# A nanobody interface with a KTSC domain protein

## The target and its site

The target is a KTSC domain-containing protein from Enterobacteriaceae, and the sequence used here may represent a single domain of it. The site addressed by the binder, a nanobody (VHH), combines strand and loop residues with the end of a helix near the target's C terminus.

Target sequence: MKRHPVQSKTFKSAGYDPTCSIMEIEYANGRVEQFLGVPAKTWQTFLMSNEKESWFSNNIKSSFFKVAVS

Starting nanobody: EVQLVESGGGVVQPGRSLRLSCAASGFTISSNRMSWVRQAPGKGLEWIGDIWKDGTTNYNPSLKSLVTISRDDSTNTLYLQMNSLRAEDTAIYYCAKLDPTPDDYDQLWGKGTLVTVSS

All structures and binding outcomes described here come from computation, and none from experiment. Residues are numbered sequentially along each chain, without an antibody numbering scheme.

In the starting model, the nanobody framework supplies much of the interface. Binder W47 makes a backbone-to-backbone hydrogen bond with target C20 and lies against target S21, L36 and G37. Binder E46 also touches C20, and binder N60 hydrogen-bonds to the backbone of target T19. The target's hydrophobic L36, F65 and V67 are covered by binder W109, with binder V37 adding contact at L36 and binder L45 at V67.

Among the binder's loops, R33 of CDR1 hydrogen-bonds to the backbone of target S63. In CDR3, L98 and Q107 rest on target F65, and D104 on target K66. Each round applies mutations chosen by a script to the current lead, meaning the best design up to that point.

## CDR3 and CDR2

Round 1 makes two mutations in CDR3, P to A at position 100 and Q to Y at position 107, and the pair is disfavored by the calculation. In the starting design, binder P100 only grazes target S62, while Q107 lies against target F65. The variant cannot be placed reliably on the target, so its contacts are unknown, and this round cannot apportion the loss between the mutations. The starting design remains the current lead.

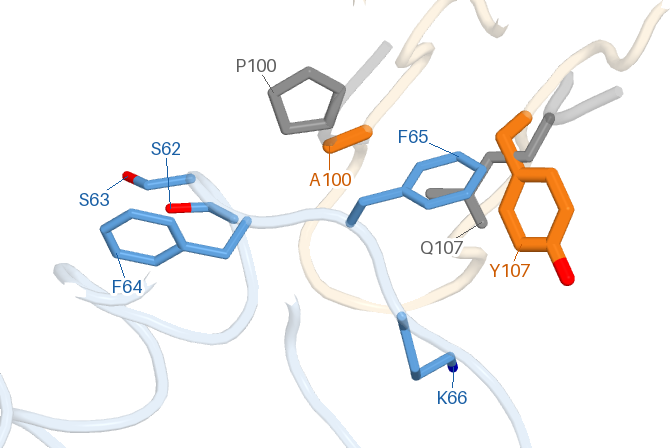
Q to Y at position 107 and P to A at position 100, with old side chains in gray, new ones in orange and target S62 through K66 in blue. Dashes in these pictures mark polar contacts in a single prediction; the text counts only contacts that most of the models share.

Round 2 changes W to F at position 52, in CDR2. The calculation favors it, and the variant becomes the current lead. Neither the tryptophan nor the smaller phenylalanine keeps a steady contact with the target, and elsewhere binder D104 loses its packing against target K66. The contacts do not explain the gain.

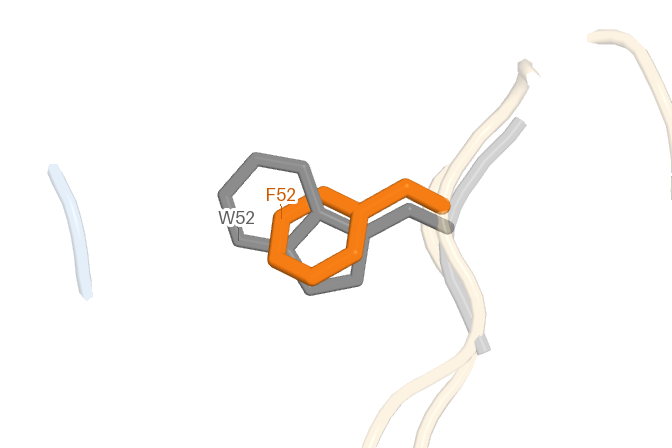
W to F at position 52, with no target residue near enough to be drawn.

In round 3, T to I at position 57 in CDR2 accompanies Y to N at position 105 in CDR3, a combination that is favored. Position 57 has no persistent target contact before or after. At position 105, a tyrosine that lay against target K66 gives way to a shorter amide that only brushes it. That aromatic contact therefore seems dispensable, although the source of the improvement is unclear. Both mutations are carried forward.

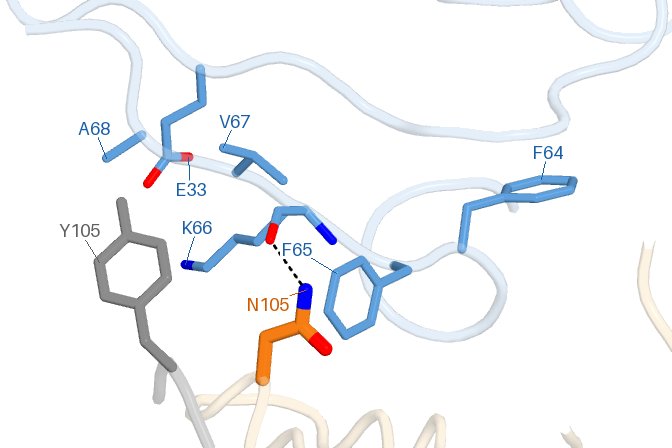
Y to N at position 105, shown with target E33 and F64 through A68.

## CDR1 and CDR3 at the end of the target helix

Round 4 combines R to W at position 33 in CDR1 with N to E at position 105 in CDR3, and is strongly disfavored. The tryptophan still touches target S63, but the arginine's hydrogen bond to that residue's backbone is gone. Binder E105 loses even the slight contact that asparagine had with target K66, despite carrying a complementary charge. Arginine is a long, flexible donor well suited to reaching a backbone carbonyl, so its removal is a plausible cause, though the two mutations are not separated here. Neither is kept.

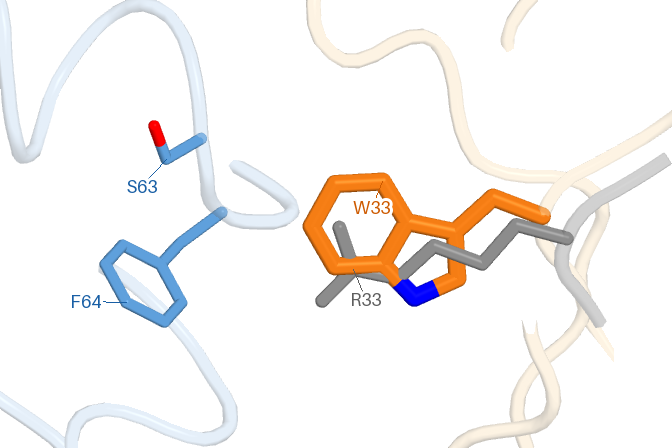
R to W at position 33, beside target S63 and F64.

Round 5 shortens two aliphatic side chains, I to V at position 29 in CDR1 and L to A at position 98 in CDR3. The calculation favors the result, which becomes the current lead. Position 29 makes no steady target contact in either form. Alanine at 98 reaches target F65 as leucine did, and binder P100 now settles against target S62 and S63. Less bulk at 98 may let CDR3 approach the helix more closely, but an indirect contribution from V29 cannot be excluded.

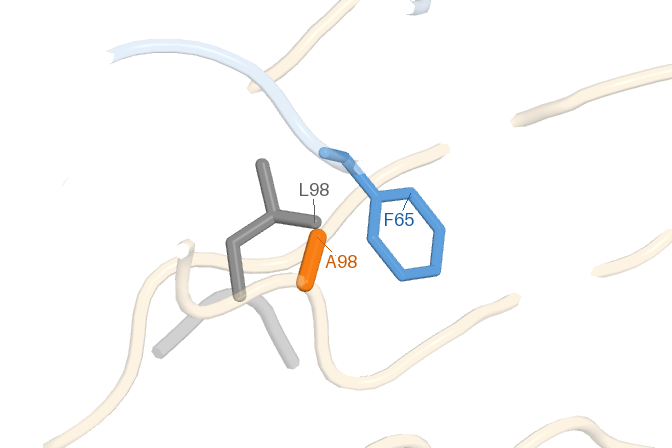
L to A at position 98, next to target F65.

Round 6 changes A to S at position 98, and the calculation is essentially indifferent. Serine preserves the contact with target F65. The position appears to accept a small hydroxyl group without profiting from it, and the current lead keeps its alanine.

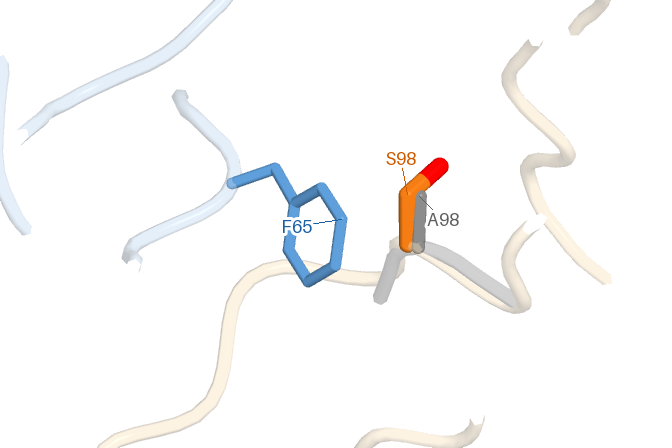
A to S at position 98, with target F65.

Round 7 introduces R to E at position 33 and D to E at position 104, which together are heavily disfavored. In the current lead, binder R33 bonds to the backbone of target S63, while binder D104 now forms a salt bridge with target K66 and sits close to the like-charged target E33. No dependable pose emerges for the variant, and it is discarded. Chemically, the change at 33 is the more drastic, since it reverses the charge and substitutes a carboxylate that cannot donate a hydrogen bond to a carbonyl.

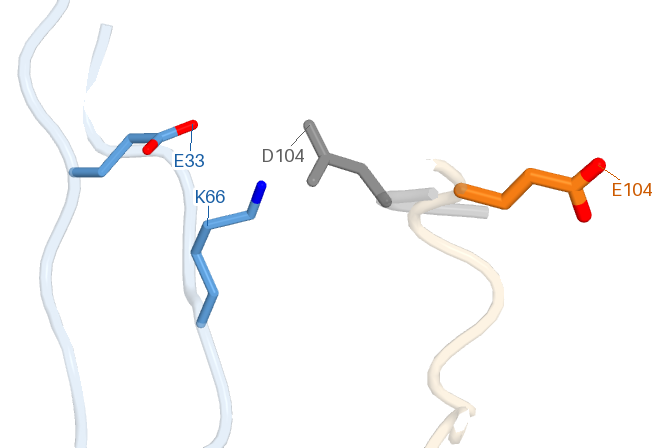
D to E at position 104 near target E33 and K66, with the variant superimposed on the earlier design's pose.

Round 8 makes D to E at position 104 alone and is neither favored nor disfavored, so aspartate stays. The longer glutamate retains the salt bridge and adds packing against target K66, but remains near the negative charge of target E33. Either acid apparently serves here. Because this mutation is neutral on the same lead, the large loss in round 7 most likely stems from replacing binder R33, a reading consistent with round 4.

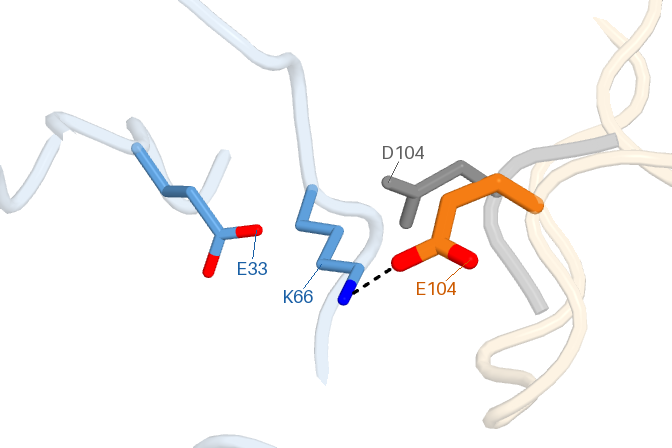
D to E at position 104, shown with target E33 and K66.

With A to D at position 98, round 9 is disfavored by the calculation, and alanine is again retained. Aspartate touches target F65, as leucine, alanine and serine all do, so contact alone does not distinguish them. The likely difference is charge. A carboxylate beside a phenyl ring gives up some of its hydration and receives little in return, a cost much smaller for neutral serine.

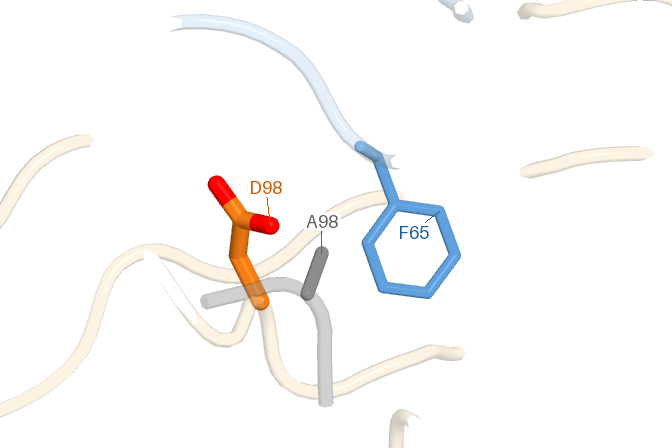
A to D at position 98, beside target F65.

Round 10 pairs P to N at position 100 with D to S at position 104. The calculation disfavors this CDR3 variant, leaving the current lead unchanged. Binder P100 had rested on target S62, S63 and F64, and D104 had paired with target K66, whereas neither replacement holds a steady contact. Binder N105 gains packing against K66, and framework V37 loses its contact with target L36. Removing the rigid proline ring, the salt bridge or both could account for the decline.

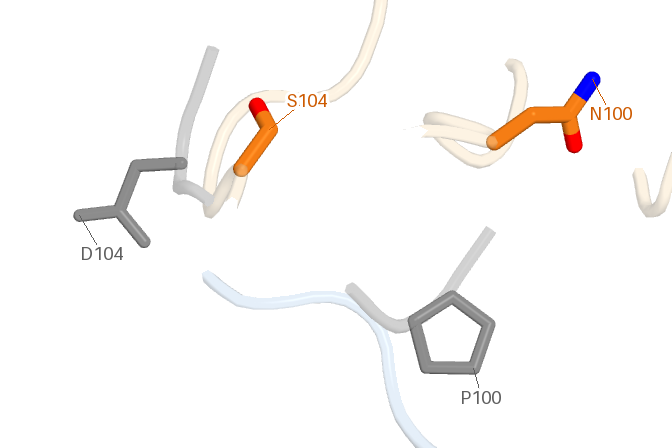
P to N at position 100 and D to S at position 104, with the old binder overlaid on the new pose and no target residue close enough to be drawn.

## Around target F65 and its neighbours

Round 11 changes Q to Y at position 107 on its own, and the calculation strongly disfavors it. In the current lead, this CDR3 glutamine both lies against target F65 and hydrogen-bonds to the backbone of target K66. With tyrosine, the model finds no reliable placement for the binder. An aromatic ring might seem a natural partner for phenylalanine, but it is probably too bulky and rigid to reproduce the fit of a slender amide. Glutamine stays, and the result suggests that this mutation contributed to the loss in round 1.

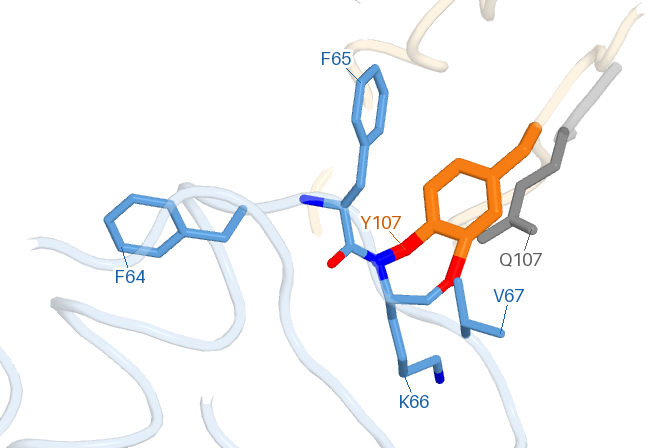
Q to Y at position 107, with target F64, F65, K66 and V67.

Round 12, S to M at position 35 in CDR1, is favored and supplies the new current lead. Serine scarcely reached target F65, whereas methionine lies against both F65 and target L36. A long, flexible, nonpolar side chain suits this hydrophobic surface and plausibly fills space that serine left open. Meanwhile binder V37 loses contact with L36, and binder A96 and A98 with F65. One well-placed side chain thus appears to outweigh the contacts given up around it.

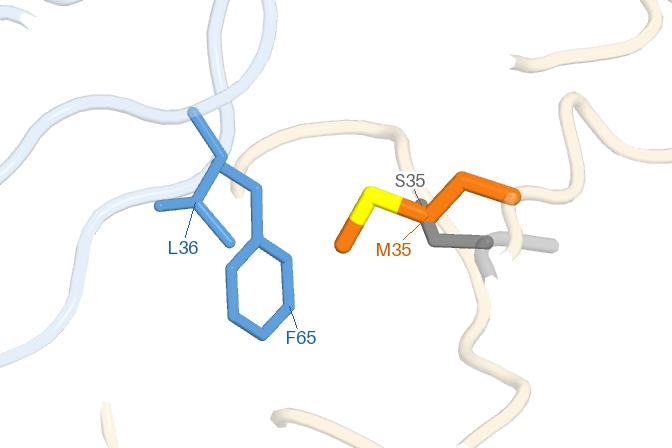
S to M at position 35, next to target L36 and F65.

In round 13, P to N at position 100 is combined with Q to V at position 107, and the variant is sharply disfavored. Asparagine again fails to replace the proline's contacts with target S62, S63 and F64. Valine still touches target F65, but has no polar group to maintain the hydrogen bond to the K66 backbone. Binder A98 regains contact with F65 while binder W109 loses it. Both mutations remove interactions, so the penalty cannot be assigned to one alone, and neither is adopted.

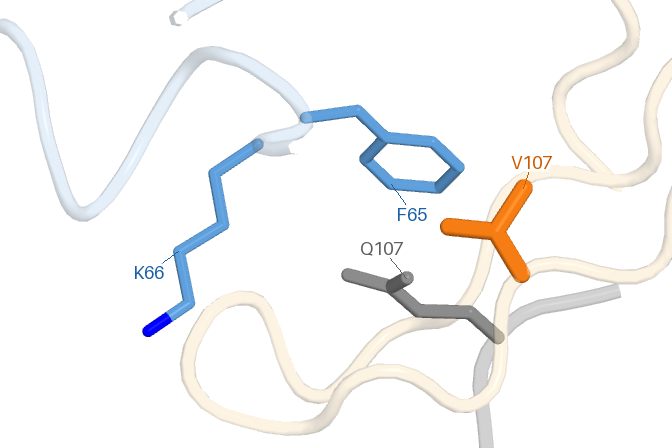
Q to V at position 107, shown with target F65 and K66.

Round 14 makes the single mutation P to Y at position 100, which the calculation disfavors. Tyrosine hydrogen-bonds to the backbone of target K61 and rests on target K61 and S62, but gives up the proline's contacts with S63 and F64. The salt bridge between binder D104 and target K66 also disappears. Proline, which is retained, may help shape CDR3 so that neighbouring residues meet their partners, a role for which the new hydrogen bond does not seem to compensate.

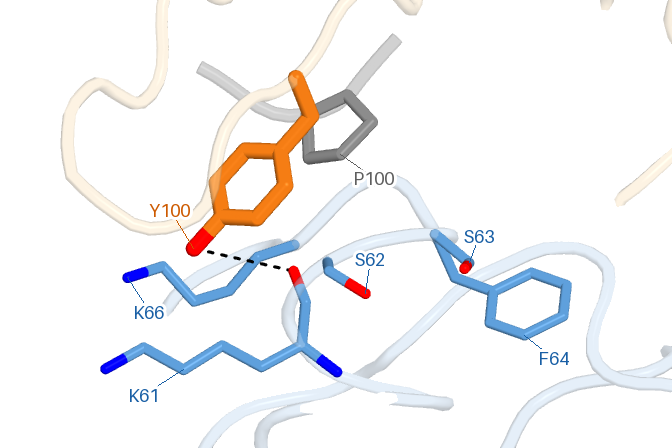
P to Y at position 100, with target K61 through F64 and K66.

Round 15 joins K to M at position 97 with Q to Y at position 107, both in CDR3. The pair is strongly disfavored and is set aside. Position 97 only skims target F65, whether it holds lysine or methionine. Binder Y107 has no steady target contact, so the glutamine's packing on F65 and its bond to the K66 backbone are both lost. Given round 11, the tyrosine is probably sufficient to explain the result, and the effect of M97 remains unknown.

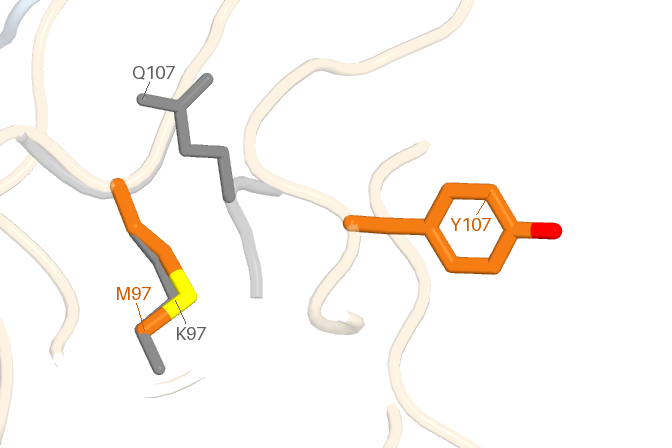
Q to Y at position 107 and K to M at position 97, with the old binder overlaid on the new pose and no target residue within drawing range.

Round 16 applies Q to Y at position 107 alone to the current lead, which now carries M35, and it is again disfavored by a wide margin. In place of the glutamine's contacts with target F65 and K66, there is no trustworthy pose to inspect. The added hydrophobic packing from binder M35 evidently does not make tyrosine tolerable, and Q107 is kept.

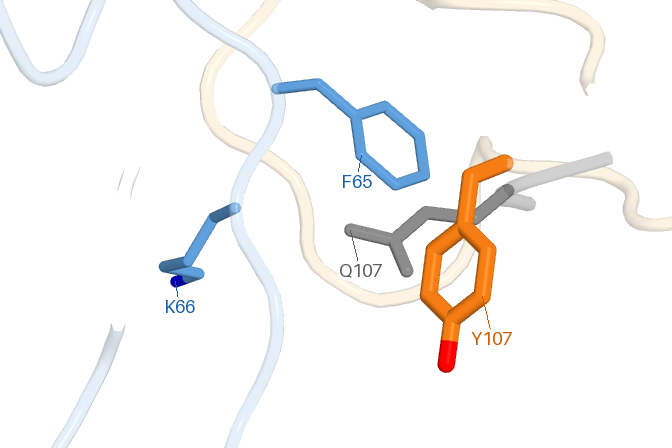
Q to Y at position 107, beside target F65 and K66.

## The interface as a whole

The best design overall is the one from round 12. It carries I to V at position 29, S to M at 35, W to F at 52, T to I at 57, L to A at 98 and Y to N at 105. The calculation favors it strongly over the starting nanobody, and its interface is predicted with confidence.

Final nanobody: EVQLVESGGGVVQPGRSLRLSCAASGFTVSSNRMMWVRQAPGKGLEWIGDIFKDGTINYNPSLKSLVTISRDDSTNTLYLQMNSLRAEDTAIYYCAKADPTPDDNDQLWGKGTLVTVSS

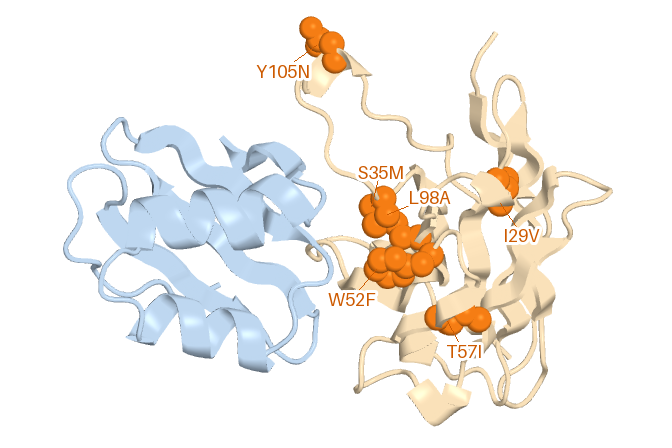
The whole final complex, with the target in pale blue, the binder in pale orange and the side chains that differ from the start as orange spheres.

The predictions favor a binder that covers the target's hydrophobic L36, F65 and V67 and forms hydrogen bonds to the target backbone around them. Binder M35, L45, W47 and W109 provide the nonpolar cover, with methionine at 35 the clearest gain traceable to a contact. Binder E46, W47, N60 and S62 meet the target loop at T19 and C20. These framework positions are never varied, so their importance is inferred from the model alone. Phenylalanine is preferred to tryptophan at binder position 52 for reasons the contacts do not reveal, while V29, I57 and N105 are supported only as members of pairs.

In the binder's contacting loops, the predictions favor arginine at 33 and glutamine at 107, which reach the backbone of target S63 and K66 respectively. They also favor proline at 100 against the end of the helix and a small, uncharged residue at 98, and they accept either acid at 104 opposite target K66. The changes to avoid are tyrosine at 107 above all, tyrosine at 100, aspartate at 98 and, on the evidence of paired mutations, replacements that remove the backbone hydrogen bonds made by binder R33 or Q107.